Interviewer: The target is a Cro/Cl family transcriptional regulator: MKNRLKVLRAERDWTQAQLAEALQVSRQTVNAIEKGKFDPSLPLAFRAARLFGLPIEQIFSDDRADVGDDVDL

The starting antibody Fv, numbered sequentially along its heavy (HC) and light (LC) chains, is: VH: QVQLQESGPGLVKPSQTLSLTCSFSGFSLDTIDHGVGWIRQPSGKGLEWLAHIALPGLKTYNPSLKSRLTISKDTSKNQVSLKITSVTAADTAVYFCAHLNLEELSYDYWGQGTLVTVSS VL: DIQMTQSTSSLSASVGDRVTITCRASQSISGYLNWYQQKPGKAVKLLIYYASTLQSGVPSRFSGSGSGTDYTLTISSLQQEDFATYFCQQAWYGPFTFGQGTKLEIK

Co-folded model of the target and the binder:
Amino acid sequence: MKNRLKVLRAERDWTQAQLAEALQVSRQTVNAIEKGKFDPSLPLAFRAARLFGLPIEQIFSDDRADVGDDVDL
Amino acid sequence: QVQLQESGPGLVKPSQTLSLTCSFSGFSLDTIDHGVGWIRQPSGKGLEWLAHIALPGLKTYNPSLKSRLTISKDTSKNQVSLKITSVTAADTAVYFCAHLNLEELSYDYWGQGTLVTVSS
Amino acid sequence: DIQMTQSTSSLSASVGDRVTITCRASQSISGYLNWYQQKPGKAVKLLIYYASTLQSGVPSRFSGSGSGTDYTLTISSLQQEDFATYFCQQAWYGPFTFGQGTKLEIK
Repeated sequence: MKNRLKVLRAERDWTQAQLAEALQVSRQTVNAIEKGKFDPSLPLAFRAARLFGLPIEQIFSDDRADVGDDVDL
Repeated sequence: QVQLQESGPGLVKPSQTLSLTCSFSGFSLDTIDHGVGWIRQPSGKGLEWLAHIALPGLKTYNPSLKSRLTISKDTSKNQVSLKITSVTAADTAVYFCAHLNLEELSYDYWGQGTLVTVSS
Repeated sequence: DIQMTQSTSSLSASVGDRVTITCRASQSISGYLNWYQQKPGKAVKLLIYYASTLQSGVPSRFSGSGSGTDYTLTISSLQQEDFATYFCQQAWYGPFTFGQGTKLEIK
């Protein structure tokens, strides 16, 4: 799972500690998610979407997104 | 039930700081579902999003204006403030505050707006 | 920035007409599009969010459709109170840009 947590946090001048407090997780958890070493739970992902005021798809994406729709009949 | 009202100085001289206050009722910024945003409209022109603030004080700014904007909240008074530094005539506009519904990603309730004129 | 274009700045119509207002995004916004109504001296009113979901209390003559880059607001039978300026807004990526507006006037 790809994510844009680090980019979105940095655009807003938030530290990892501030993001962790807002998401109600440890700073170590934020760091692990940002580095792609840990996928967030679905509830945590929705909290992130509300926190940033963005669609959840703008924060988290499936590595296999953009499978084409070129199935013809 | 959700209501918002802007207040501001009416007239500001160039290079000064413009300060705006949004007073609201019918919701609280204590939950993750609510934000307050600022949008402005120069005369006869379109709407420009400026900033929003949400829980726990997450602030998001229009990148083109970020260096001049400060948004803050006072939850004890149900108020959100916006400051714009170093104003010019280009900052003359009607300024709106609006409730940001963070589940819908929409501004579902708006204030009436307040006109601010930047003039010598 | 995602630019929102409303190709028609002013539109004349009569009470009872079916009216369509269009909005185009400079890139796909995946249905994250809102419609607002503005009348002079009144608070701006949300009509539709997420392209097609009608806000509570908005008359059913209003509807929204579209996907990708192309979106429309339709008023099925225009009423006297519907003469206003209409704005689209994308909610996909900040800054959350607005179209320049379409003013709907009495013919």

Designer: Every structure and binding effect here is computed, not measured.

Interviewer: Is a design with HC I to V at position 32, HC L to Y at 105 and LC Y to G at 93 worse at binding than the start?

Designer: Yes, it's predicted to be worse. Originally, HC I32 rests against target R47 and R50, HC L105 covers target G53, L54 and P55, and LC Y93 is peripheral. The mutant has no reliable placement, and no single mutation can be blamed.

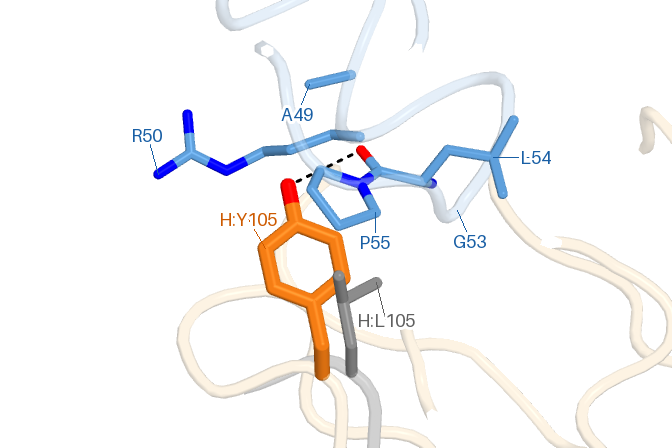
HC L to Y at position 105 near target G53, L54 and P55, with the old side chain gray, the new orange and target residues blue. Each close-up shows one of several predicted models, with close polar atoms joined by dashes; the text goes by what most predictions agree on, which may be fewer bonds.

Interviewer: True or false: HC D to Y at position 33, HC L to E at 102 and LC Y to F at 32 together weaken binding.

Designer: True, predicted binding weakens, and the pose is uncertain. HC D33's salt bridge to target R50 and LC Y32's hydrogen bond to target E57 need groups these mutations remove. HC L102 only grazed the target.

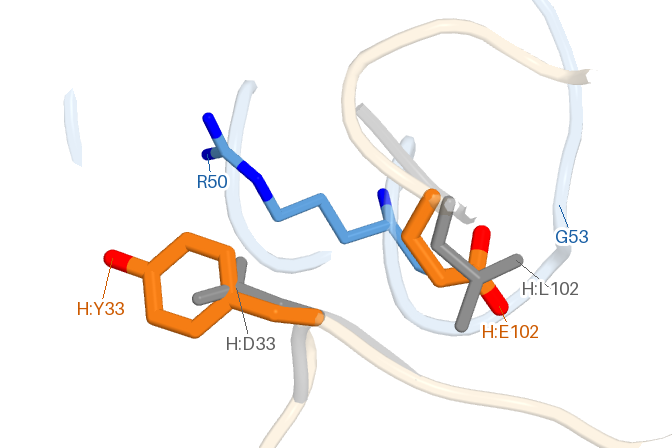
HC L to E at position 102 and D to Y at 33, overlaid on the earlier pose beside target R50 and G53.

Interviewer: Does LC W to Y at position 92 disrupt association?

Designer: Yes, modelled association suffers. LC W92 lies against target P55, E57 and Q58, with a backbone hydrogen bond to Q58. A smaller ring may cover this patch less well, though the mutant's placement is unclear.

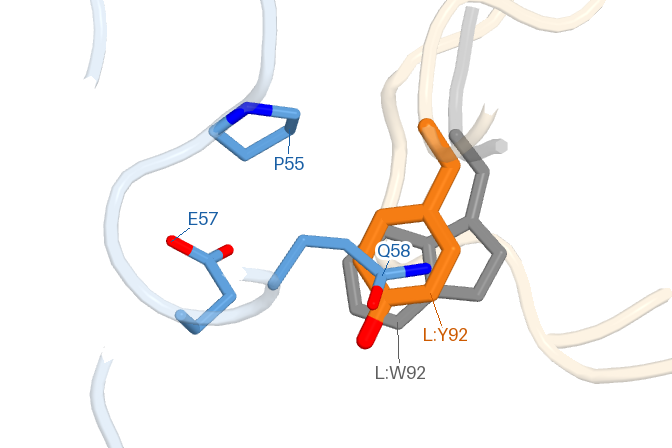
LC W to Y at position 92, with target P55, E57 and Q58.

Interviewer: Should we consider LC G to H at position 94 a downgrade?

Designer: No, it's a large predicted upgrade and becomes the incumbent. Glycine only brushed target L54. Histidine packs there and hydrogen-bonds to target R12 and the G53 backbone, apparently outweighing LC F96's lost packing against L54.

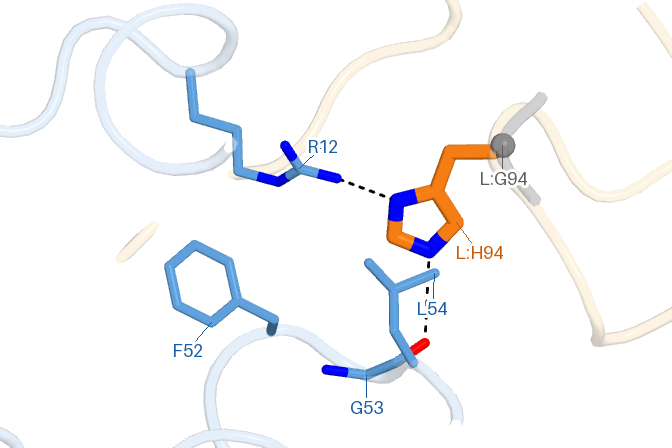
LC G to H at position 94, with target R12, G53 and L54.

Interviewer: Is LC Y to A at position 32 worse than the incumbent?

Designer: Yes, computed binding is worse. Alanine makes no lasting contact, presumably being too short to replace this CDR-L1 tyrosine against target P55 and E57.

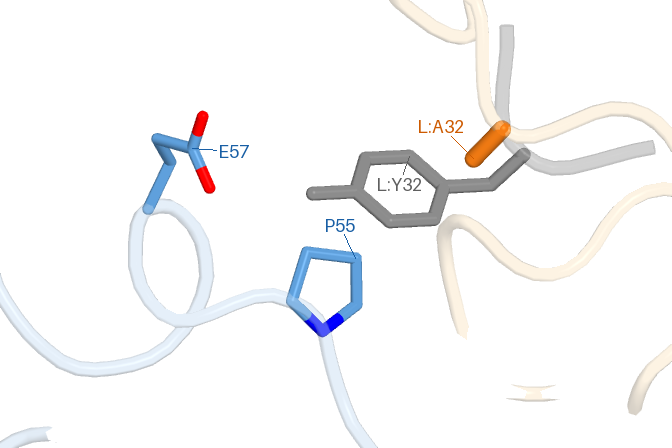
LC Y to A at position 32, with target P55 and E57.

Interviewer: True or false: LC H to F at position 94 makes a weaker binder.

Designer: True, in the prediction. Phenylalanine sits against target R12, G53 and L54 but cannot make histidine's hydrogen bonds, suggesting that filling the space is only part of the job.

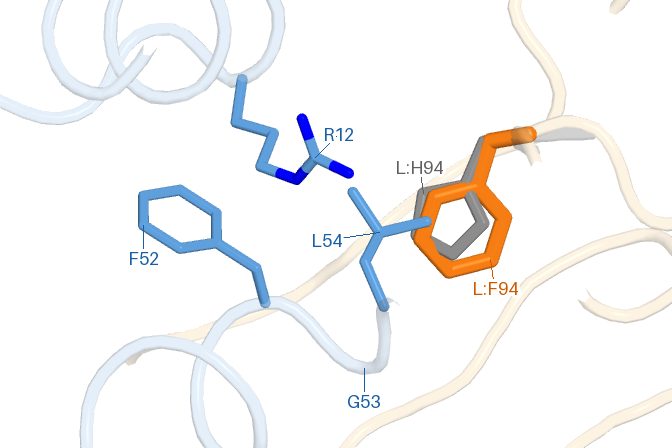
LC H to F at position 94, with target R12, G53 and L54.

Interviewer: Does LC Y to N at position 93 disrupt association?

Designer: No, predicted association improves, and the mutation stays. Both residues only skim target L54 and Q58, and a faint touch on target R4 disappears, so the contacts don't explain the gain.

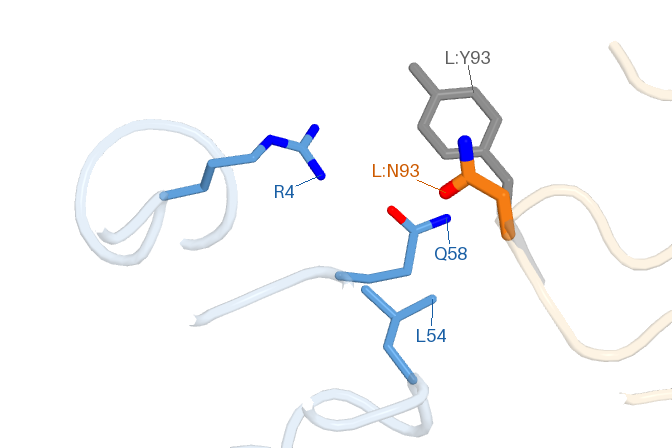
LC Y to N at position 93, with target R4, L54 and Q58.

Interviewer: Would LC A to E at position 91 be a downgrade?

Designer: Yes, a large one, as modelled. Either residue hardly reaches target P55, leaving the cause unclear. A charge may be poorly accommodated here in CDR-L3.

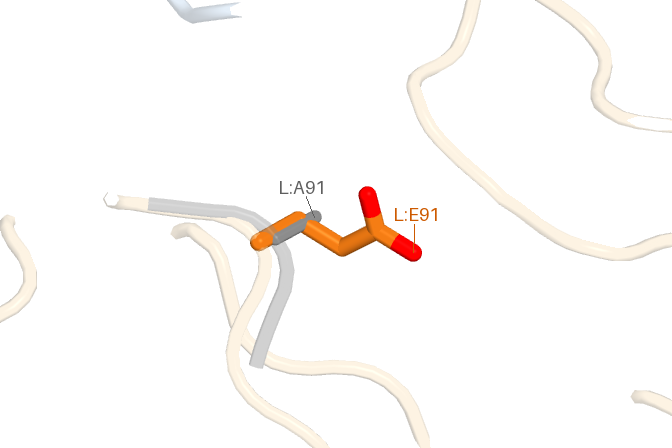
LC A to E at position 91, with no target residue close enough to draw.

Interviewer: Is HC L to Y at position 105, by itself, worse than the incumbent?

Designer: Yes, it's expected to bind less well. Tyrosine keeps leucine's CDR-H3 contacts with target G53, L54 and P55 and even hydrogen-bonds to the L54 backbone. Those contacts don't account for the loss; perhaps the bulk fits awkwardly.

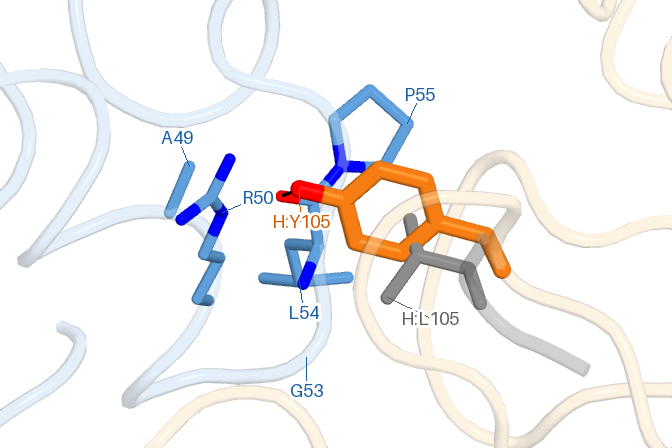
HC L to Y at position 105, with target G53, L54 and P55.

Interviewer: True or false: HC L to Y at position 55 weakens binding.

Designer: False, predicted binding strengthens, making this the incumbent. Leucine scarcely met target A22 and L51. Tyrosine settles against helical A22, probably because it reaches farther from CDR-H2.

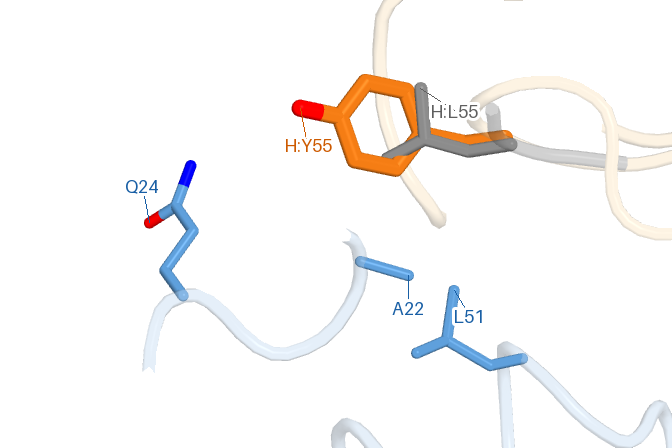
HC L to Y at position 55, with target A22, Q24 and L51.

Interviewer: Do HC I to S at position 32, HC Y to L at 55 and LC H to G at 94 disrupt association?

Designer: Yes, severely in the prediction. HC S32 gives up packing against target R47, R50 and L51, HC L55 leaves target A22, and LC G94 loses the hydrogen bonds to target R12 and G53. The latter two mutations undo earlier gains, so serine's share is unknown.

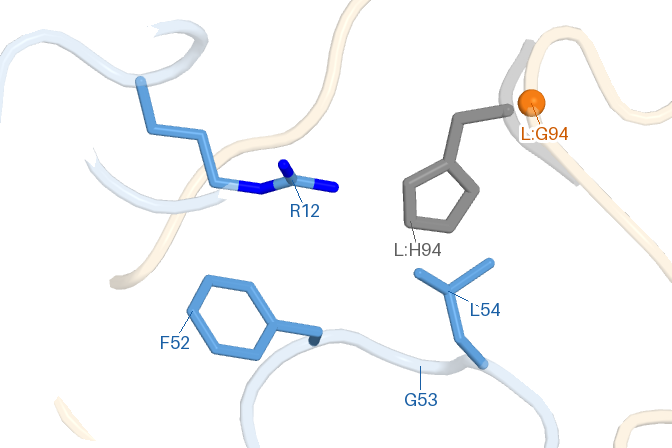
LC H to G at position 94, with target R12, G53 and L54.

Interviewer: Is combining HC Y to F at position 55, HC L to K at 102 and LC N to D at 93 a downgrade?

Designer: Yes, a computed downgrade. HC K102 adds a hydrogen bond to target R50's backbone, and LC D93 packs against target Q58. However, HC F55 loses target A22, HC K59 its backbone hydrogen bond to target W14, and HC K66 its salt bridge to target D13. The losses may dominate, but the mutations' effects can't be separated.

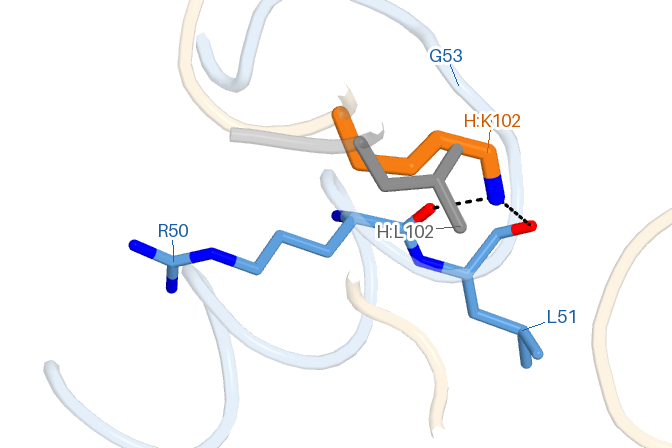
HC L to K at position 102, with target R50, L51 and G53.

Interviewer: Is HC P to L at position 56 worse at binding?

Designer: No, predicted binding is comparable, so the incumbent stays. Leucine keeps proline's contact with target A22 and adds E21, while HC L58 reaches target Q18 and HC T60 hydrogen-bonds to target R12, all without evident benefit.

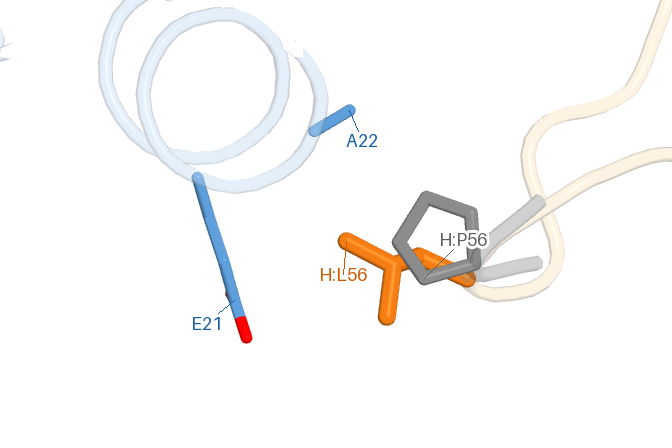
HC P to L at position 56, with target E21 and A22.

Interviewer: True or false: HC P to L at position 56, HC L to T at 102 and LC F to L at 96 together weaken binding.

Designer: False, modelled binding strengthens, and all three are kept. The CDR-H2 contacts just described return, HC T102 lies against target R50 as leucine did, and LC L96 loses a faint touch on target G53. HC L56 alone was neutral, so the other mutations or the combination probably matter, though the contacts don't show how.

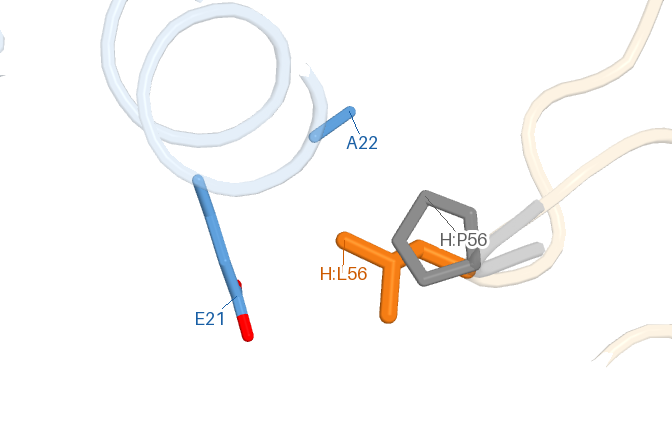
HC P to L at position 56 in the combined design, with target E21 and A22.

Interviewer: Does LC Y to F at position 32, alone, disrupt association?

Designer: Yes, predicted association falls sharply, and no dependable pose emerges. Only a hydroxyl is removed, suggesting that its hydrogen bond to target E57 matters. Alanine also lacked it and fared worse than tyrosine.

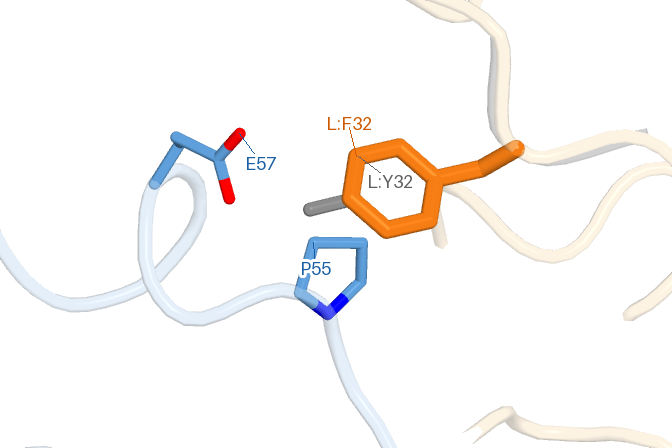
LC Y to F at position 32, overlaid on the earlier pose beside target P55 and E57.

Interviewer: Should HC H to Y at position 52 count as a downgrade?

Designer: Yes, a predicted downgrade. Histidine only grazed target F52, whereas tyrosine hydrogen-bonds to the backbone of target L51, F52 and G53. The contacts leave this unexplained, although crowding is possible.

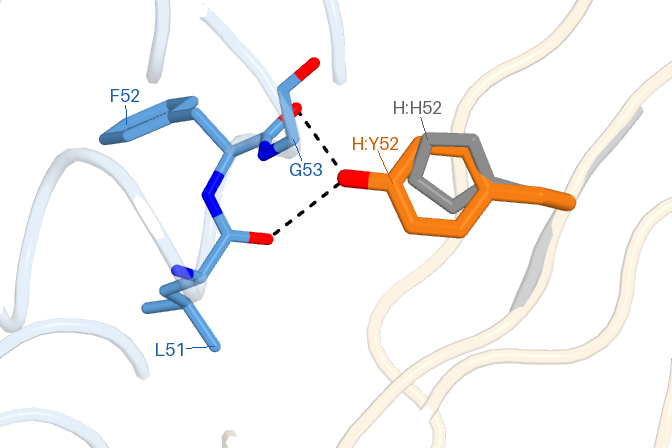
HC H to Y at position 52, with target L51, F52 and G53.

Interviewer: Which design ranks best overall?

Designer: The one carrying HC Y55, L56 and T102 with LC N93, H94 and L96. It has a confidently modelled interface and is predicted to bind far better than the start: VH: QVQLQESGPGLVKPSQTLSLTCSFSGFSLDTIDHGVGWIRQPSGKGLEWLAHIAYLGLKTYNPSLKSRLTISKDTSKNQVSLKITSVTAADTAVYFCAHLNTEELSYDYWGQGTLVTVSS VL: DIQMTQSTSSLSASVGDRVTITCRASQSISGYLNWYQQKPGKAVKLLIYYASTLQSGVPSRFSGSGSGTDYTLTISSLQQEDFATYFCQQAWNHPLTFGQGTKLEIK

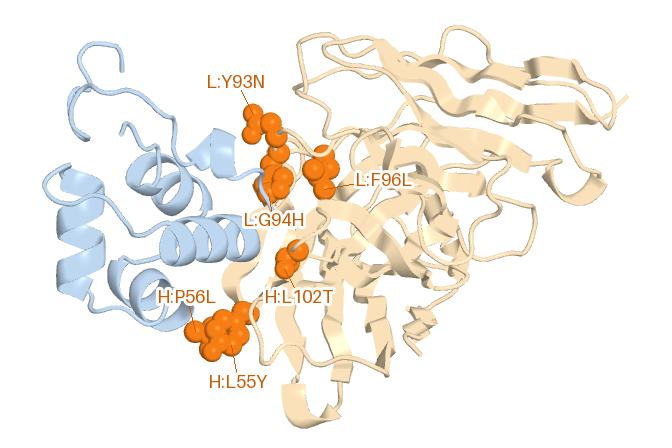
The final complex, target pale blue and binder pale orange, with side chains that differ from the start as orange spheres.

Interviewer: What does this target want from a binder?

Designer: The predictions favor covering target G53 through Q58 with close packing and well-placed hydrogen bonds: LC Y32's hydroxyl for target E57, LC W92's broad ring, LC H94's polar ring between target R12 and G53, and aliphatic HC L105. They also favor HC Y55 against target A22 and the small, neutral LC N93.

Less directly tested, hydrophobic HC I32 and acidic HC D33 and E103 surround target R50, while HC L58, K59, T60 and K66 engage target E11 through W14.

The predictions argue against shrinking LC W92, removing hydrogen-bonding groups from LC Y32 or H94, placing glutamate at LC 91, or putting tyrosine at HC 52 or 105, even though it adds hydrogen bonds.